# Mutating a nanobody against an ATP-grasp domain protein

The surface covered by this nanobody lay on an ATP-grasp domain-containing protein from Bacillales. It combined an acidic stretch of helix with loops bearing further acidic residues, prolines, a tryptophan and a lysine. All structures and outcomes described here were computed, and none was measured experimentally.

Target sequence: MKLLFCSDPLNDRQVDPEYEMEYNMAKELSIPVELVSLESLLEGNSSKAIKRIPTSESQETVIYRGWMMKPAYYEQLYNALTIKNLFLINSPEAYVYGHYFPNSYEVIQAATPLSIWLDIESLHEGLEPIHEKLNVFGSRPIIIKDYVKSRKHEWEEACYIPDASDKHQVQYVVGNLIERQGEELSGGVVFREYIELEHLSKHPKSGMPLE

Starting binder sequence: QVQLVESGGGSVQAGGSLRLSCAASGNSLSRYNIGWFRQAPGKEREGVAALFPLFGRTYYADSVKGRFTVSLDNAKNTVYLQMNSLKPEDTALYYCAAREGDLFERSVSESSMKYWGQGTQVTVSA

Predicted starting complex, target first:
């Protein structure tokens, strides 16, 4: 079993600095690691993207630990790795189902934090309907993301809402997420109950922390 | 879409500093992936620095890390490349380039860039 990280966008021989801590931890634990060039993959050159990954002598499972990508690129990566006897643990369908569409919530609801979502058409009608849907959270802390990725590097401004009943904070954080993601907002906004990360990491159906 | 114009190139002695500017007209660069590239005589064009305003991230080639800093002035719609501790090896034609940003994917590779400046020459003498 190997872990697969994205390389630095300017140096395909080094891990992306965003993932350097996890990458170094895996190496310290003697877990095999490899690098994929996300930039090459996004250009449609999947063979170049994986060129530094050695071919395995037998079938070997790989876990993707990099940036979220659109389904078509994940499928290209999946297919390219099979040529090297490497098999991503998540099929292209499982990747999309677990990370990209909100109906994965309906299937795995018992194993995930409480979540609700608003599609992009509902967001364009205004933010007032959001408050009614947030009543299910009461005054609990929540996080927000689009359907694919959160803005957790902008924690207080575009990701974290300490009190779901605080209408001003909800409007502020949601408005910032929408504004900062703009036309690239994927599908809509997901609101999720905030739970300690050590508890979230124990949910077996999440292919990626959803914080 | 966006039009890019570089300025600030010139000649400097080793150890000196220069600040390159890339002024944009058209759309705001805050929604773009932005790269600085350079091409030395007889060499392939290489990425020097990258800026992803949508993610709040900057990246640097190893050869310039710690010496070069990229930044964006949203009000002026201008990207800067501050180049300190310049070496003769930094002599090149420098380009800024941009493409529309994507929150799900990042791309700053040379072939993915859609809008290019004309380039500005930087010459560092020993």

Residues are numbered sequentially along each chain, without an antibody numbering scheme. In the starting model, the binder's CDR2 loop lay against the target's Pro9, Leu10, Asp16 to Glu18, and Trp67, while CDR3 reached Glu39 and Glu43 on the helix and Lys70 in a loop. Each trial mutated the running best, initially the starting binder, and was compared with it.

## Trial 1: Gly101Val

The Gly101Val variant was predicted to be a far worse binder than the running best. Gly101, in CDR3, had made no steady contact with the target, yet the variant could not be placed with confidence. Glycine permits backbone angles and tight spaces that valine does not, so the loop's shape may have suffered.

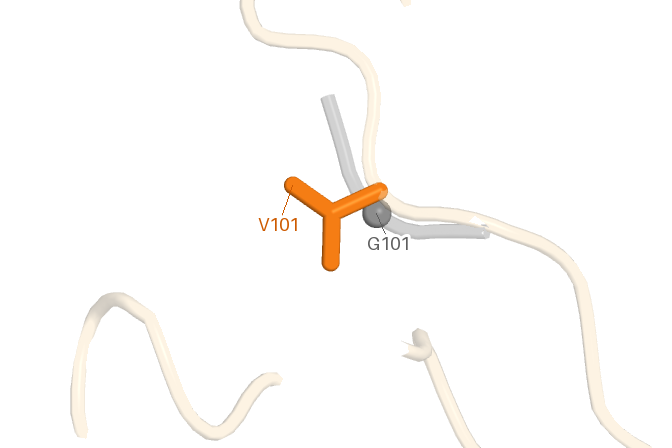
Gly101Val, with no target residue near enough to draw; close-ups show old side chains in gray, new ones in orange and target residues in blue. Throughout, dashed lines are the polar contacts of just the one model drawn; some don't hold up in repeat predictions, and the text doesn't count them.

## Trial 2: Asp102Glu

With Asp102Glu, predicted binding stayed about level. Asp102 in CDR3 had formed a salt bridge with the target's Lys70, whereas the longer glutamate found no steady partner. The pose shifted, and the binder's Phe55 left the target's Trp67. The salt bridge therefore seemed dispensable, but the running best was kept.

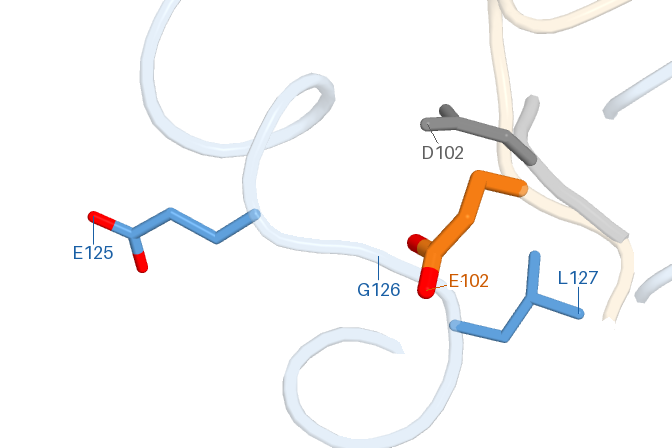
Asp102Glu, with target residues Glu125, Gly126 and Leu127.

## Trial 3: Tyr59Asn

The binder carrying Tyr59Asn was predicted to fall far short of the running best. Tyr59 in CDR2 had rested against the target's Pro9, Leu10, Asp16 and Pro17 and hydrogen-bonded to Asp16. The variant had no reliable pose. Aromatic rings pack well on proline, and asparagine probably supplied neither tyrosine's flat surface nor its reach.

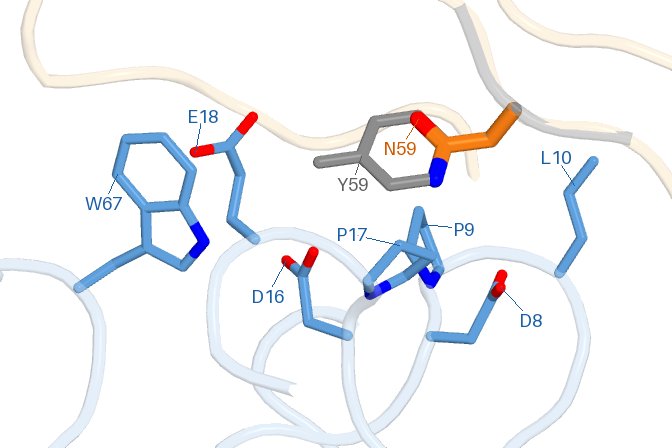
Tyr59Asn, with target residues including Pro9, Leu10, Asp16 and Pro17.

## Trial 4: Asp102Thr + Arg106Leu

The prediction for Asp102Thr + Arg106Leu was a large loss of binding. Arg106 in CDR3 had formed salt bridges with the target's Asp16 and Glu39, hydrogen-bonded to the Ser7 backbone and packed against Pro9 and Trp67. Leucine could make none of those polar bonds, and threonine removed the charge that had paired with Lys70. No dependable pose emerged. The arginine was the likelier cause, although this trial could not separate the two.

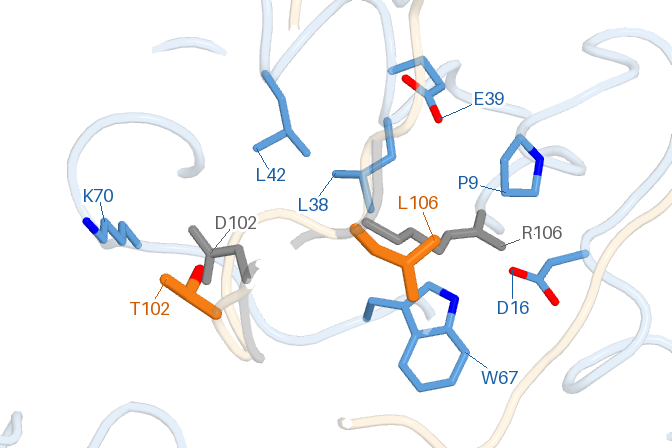
Asp102Thr + Arg106Leu, with target residues including Asp16, Glu39, Trp67 and Lys70.

## Trial 5: Tyr59Trp

The Tyr59Trp variant was expected to bind the target far less well than the running best, and its placement was uncertain. Tryptophan remained aromatic, but it was bulkier and lacked the hydroxyl suited to the target's Asp16. Together with trial 3, this suggested that the proline-lined patch favored tyrosine's particular shape and hydrogen bond.

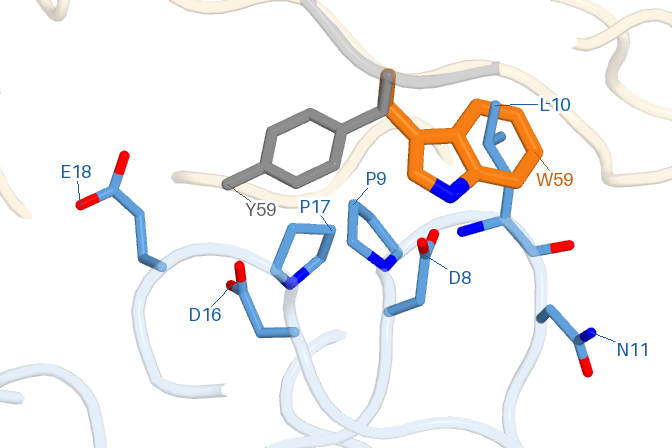
Tyr59Trp, with target residues including Pro9, Leu10, Asp16 and Pro17.

## Trial 6: Arg106Ile

Given Arg106Ile, predicted binding dropped. No trustworthy pose replaced the one in which arginine had bridged the target's Asp16 and Glu39. This single mutation showed that the position mattered on its own. Like leucine, isoleucine offered only hydrocarbon where two carboxylates apparently called for a long, positively charged side chain.

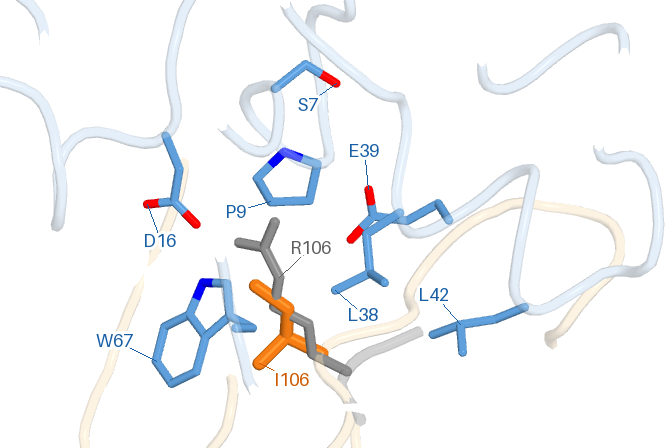
Arg106Ile, with target residues including Ser7, Asp16, Glu39 and Trp67.

## Trial 7: Glu105Lys

The binder with Glu105Lys was predicted to underperform the running best by a wide margin. Glu105 in CDR3 had only grazed the target's Leu42, Lys70 and Tyr73, and the variant had no convincing pose. Losing a negative charge near Lys70 may have mattered, but such light contacts did not establish a cause.

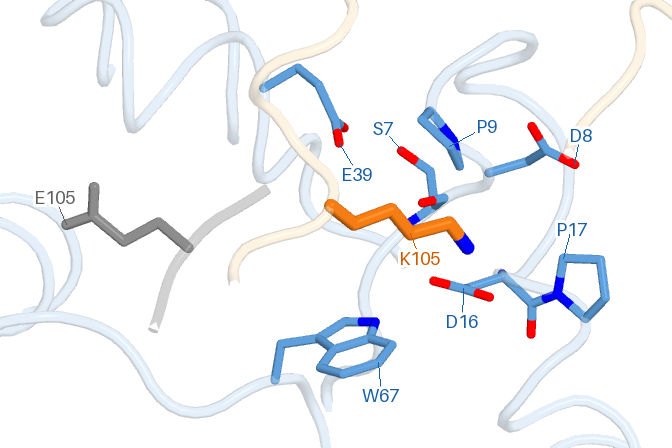
Glu105Lys, with target residues including Pro9, Asp16, Glu39 and Trp67.

## Trial 8: Phe104Tyr + Ser109Arg

For Phe104Tyr + Ser109Arg, the computed result was essentially no change in binding. Phe104 in CDR3 had packed on the target's Lys70, and tyrosine added Met68, Met69, Tyr100 and Val148. Arg109 replaced serine's hydrogen bond to Glu43 with a salt bridge, and also packed against Glu39 and bonded to it through the backbone.

The binder gained hydrogen bonds to Tyr73 and Glu39 elsewhere, but its Arg106 lost the salt bridge to Glu39. That loss may have offset the gains, and neither mutation was kept.

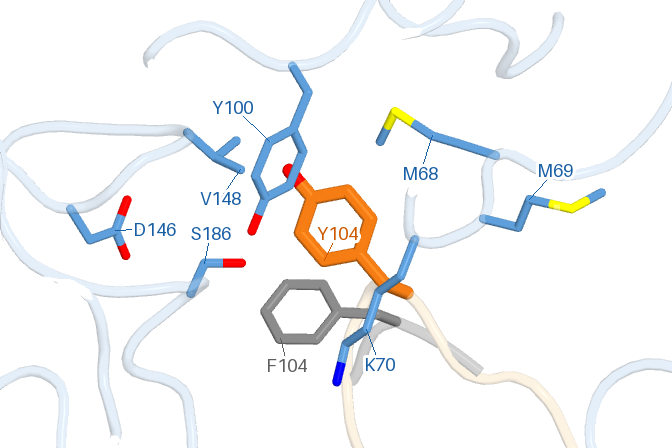
Phe104Tyr, with target residues including Met68, Met69, Lys70, Tyr100 and Val148.

## Trial 9: Arg31His + Glu105Ile

The Arg31His + Glu105Ile variant was modelled as a worse binder than the running best, with no well-defined pose. Arg31 in CDR1 had lacked steady target contacts, and Glu105 had made only light ones. The result echoed trial 7, which also removed the acid near the target's Lys70, but a contribution from His31 could not be excluded.

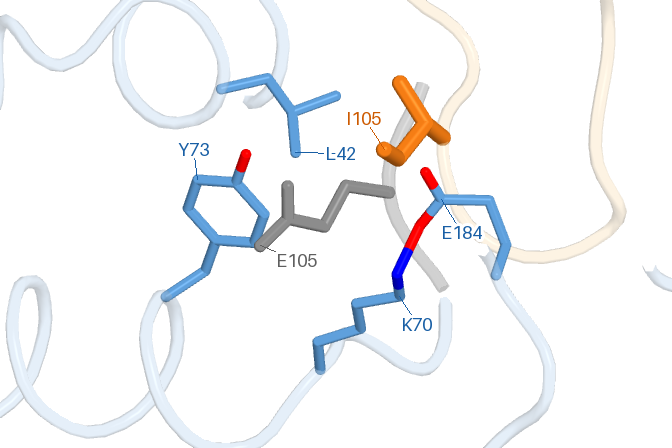
Glu105Ile, with target residues Leu42, Lys70, Tyr73 and Glu184.

## Trial 10: Ser107Leu

With Ser107Leu, predicted binding rose. Ser107 in CDR3 had merely brushed the target's Glu39 and Leu42. In a shifted pose, leucine packed against both and against Glu43. Even an acidic helix offers nonpolar surface, here a leucine and the carbon stems of two glutamates, and covering it plausibly explained the gain. This variant became the running best.

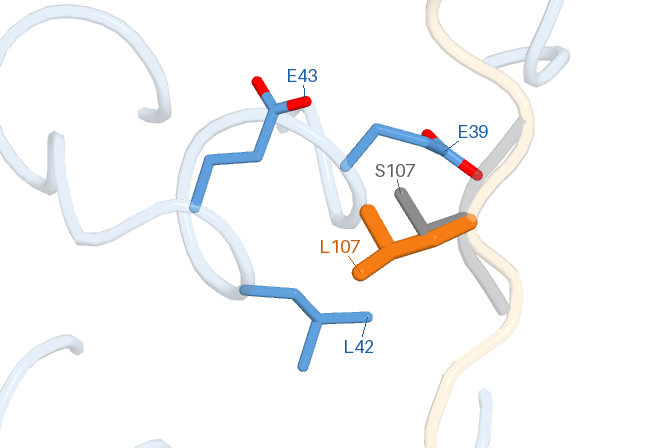
Ser107Leu, with target residues Glu39, Leu42 and Glu43.

## Trial 11: Gly101Tyr + Ser111Gly

The binder carrying Gly101Tyr + Ser111Gly was predicted to perform far below the running best. In CDR3, Tyr101 made no steady target contact, just as glycine had made none, and Gly111 gave up serine's hydrogen bond to the target's Glu43.

The pose shifted. The binder's Phe55 left Trp67, its Arg106 lost Ser7 and Pro9, and both now met the target's Glu179. A new backbone hydrogen bond from the binder's Val108 to Glu39 evidently did not compensate. Either mutation could have been responsible.

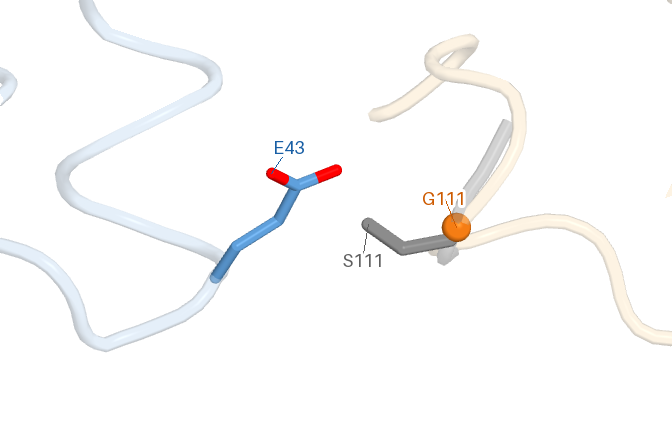
Ser111Gly, with target residue Glu43.

## Trial 12: Ser109Gly + Ser112Gln

The prediction for Ser109Gly + Ser112Gln was a gain in binding. Position 109 in CDR3 lost its hydrogen bond to the target's Glu43 and only skimmed Glu39. Gln112 packed against Leu42, where serine had scarcely reached Glu43. The binder adopted a different pose, perhaps helped by glycine's flexibility or glutamine's length. Neither was tested alone, and both were carried into the new running best.

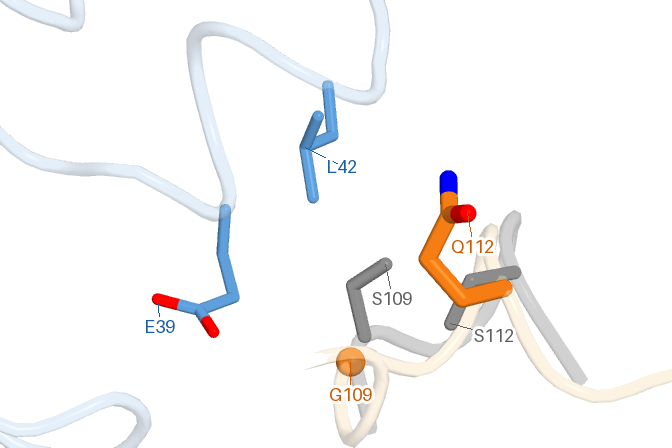
Ser109Gly + Ser112Gln, with target residues Glu39 and Leu42.

## Trial 13: Leu54Ser

The Leu54Ser variant was predicted to be a much weaker binder than the running best, and no pose could be assigned with confidence. Leu54 in CDR2 had no steady target contact, so the interface did not explain the result. Its nonpolar side chain may have supported the binder's own loops.

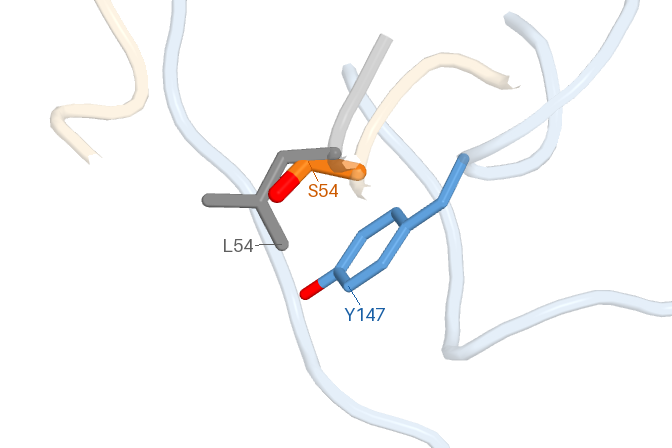
Leu54Ser, with target residue Tyr147.

## Trial 14: Ser111Met

Given Ser111Met, predicted binding dropped sharply. In the running best, Ser111 lay only lightly against the target's Leu42 and Glu43. Methionine packed on Glu43, and the pose shifted. Like the glycine of trial 11, it lacked a hydroxyl, so a small polar side chain may have best suited this spot beside a carboxylate.

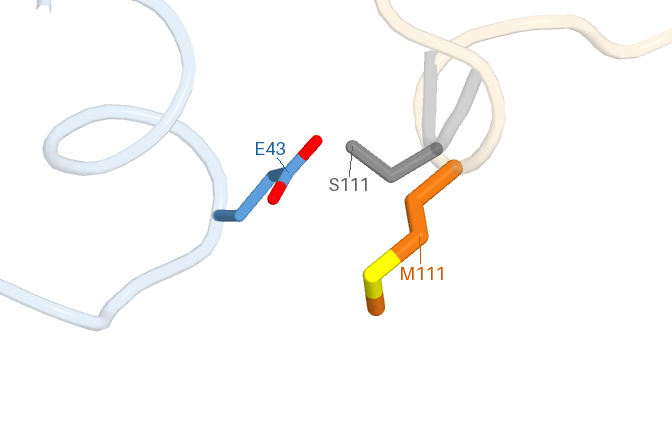
Ser111Met, with target residue Glu43.

## Trial 15: Tyr59Trp + Leu103Asp

The binder with Tyr59Trp + Leu103Asp was expected to trail the running best by far, and it had no credible pose. Tyr59 had still been packing on the target's proline patch and bonding to Asp16, while Leu103 in CDR3 had no steady contact. Tyr59Trp alone had caused a large predicted loss in trial 5, so little could be concluded about Asp103.

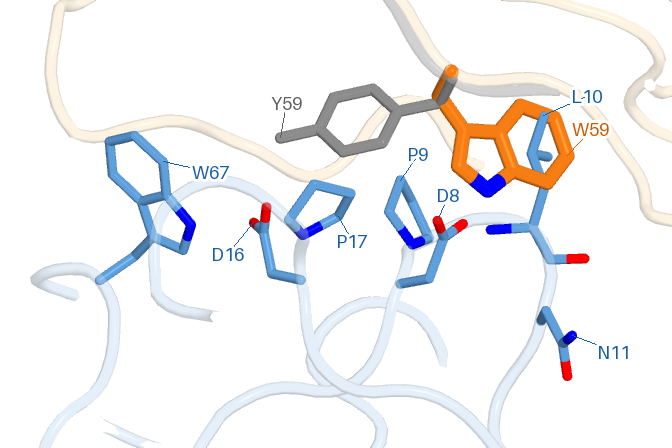
Tyr59Trp, with target residues including Asp8, Pro9, Asp16 and Pro17.

## Trial 16: Arg57Val

For Arg57Val, the computed result was a loss of binding. Arg57 in CDR2 had packed against the target's Pro17 and Glu18 and formed a salt bridge with Glu18. Valine, in a different pose, retained only the packing on Glu18. This acidic loop apparently rewarded arginine's charge and length.

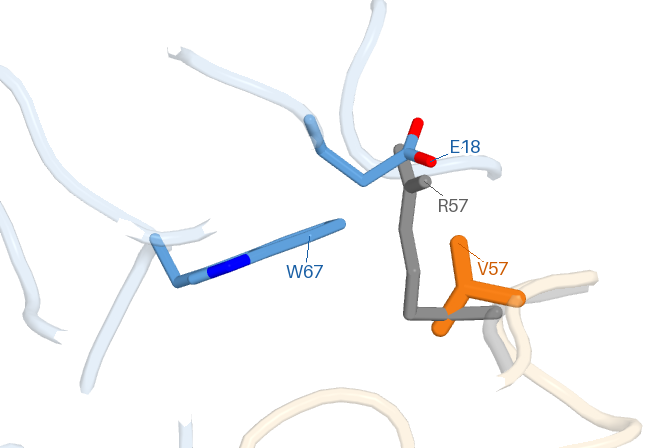
Arg57Val, with target residues Glu18 and Trp67.

## Trial 17: Phe55Tyr + Val108Phe

The Phe55Tyr + Val108Phe variant was predicted to be a better binder than the running best. Tyr55 in CDR2 kept phenylalanine's packing on the target's Trp67 and added Glu18, a polar neighbor that may have suited its hydroxyl. In CDR3, Val108 had packed on Pro9, whereas Phe108 only grazed Pro9, Leu10, Glu39 and Leu42.

As the pose shifted, the binder's Tyr59 gained contact with Asp8 and its Phe52 left Trp67. The gain could not be assigned to either mutation, and both were kept.

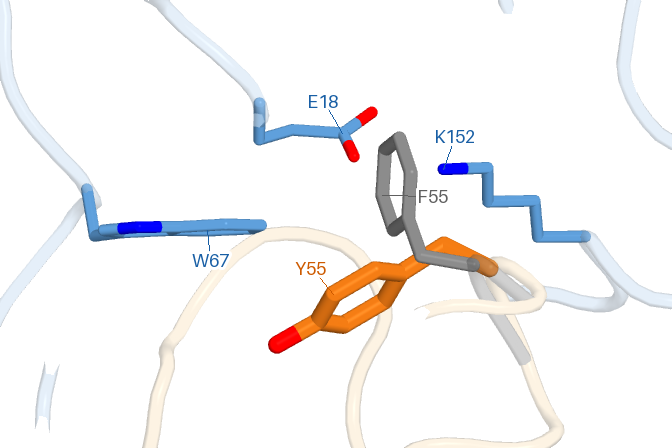
Phe55Tyr, with target residues Glu18, Trp67 and Lys152.

## The best design

The best design overall carried Phe55Tyr + Ser107Leu + Val108Phe + Ser109Gly + Ser112Gln. It was predicted to bind far better than the starting binder, and its interface was modelled with confidence.

Final binder sequence: QVQLVESGGGSVQAGGSLRLSCAASGNSLSRYNIGWFRQAPGKEREGVAALFPLYGRTYYADSVKGRFTVSLDNAKNTVYLQMNSLKPEDTALYYCAAREGDLFERLFGESQMKYWGQGTQVTVSA

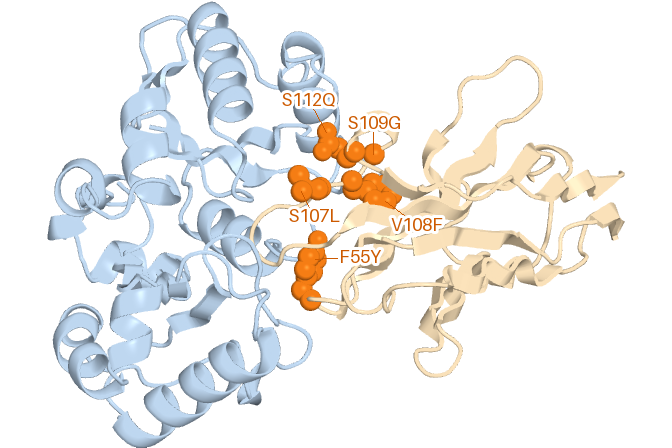
The final complex, with the target in pale blue, the binder in pale orange and side chains that differ from the start as orange spheres.

## What this target wants from a binder

The predictions favored three anchors on the binder. Arg106 supplied a long, positive side chain between the target's Asp16 and Glu39, Tyr59 laid a ring on Pro9 and Pro17 while bonding to Asp16, and Arg57 paired with Glu18. An aromatic residue at binder position 55 covered the target's Trp67.

Along the target's helix, the predictions favored a small hydroxyl-bearing residue at binder position 111, which hydrogen-bonded to Glu43 in the final model. They also favored leucine at 107, although it was no longer a main contact by the end. Gly109 with Gln112, and Tyr55 with Phe108, were supported only as pairs. In the final pose, the binder's Glu105 formed a salt bridge with the target's Lys70, its Phe104 packed on Met68, Ile143, Lys145 and Ser150, and its Leu103 met Lys152.

The predictions argued against nonpolar replacements for Arg57 or Arg106, asparagine or tryptophan at 59, methionine at 111 and removal of the acid at 105. They also discouraged enlarging Gly101 or replacing Leu54 with serine, even though neither residue had steadily touched the target. Extra contacts alone did not reliably improve predicted binding.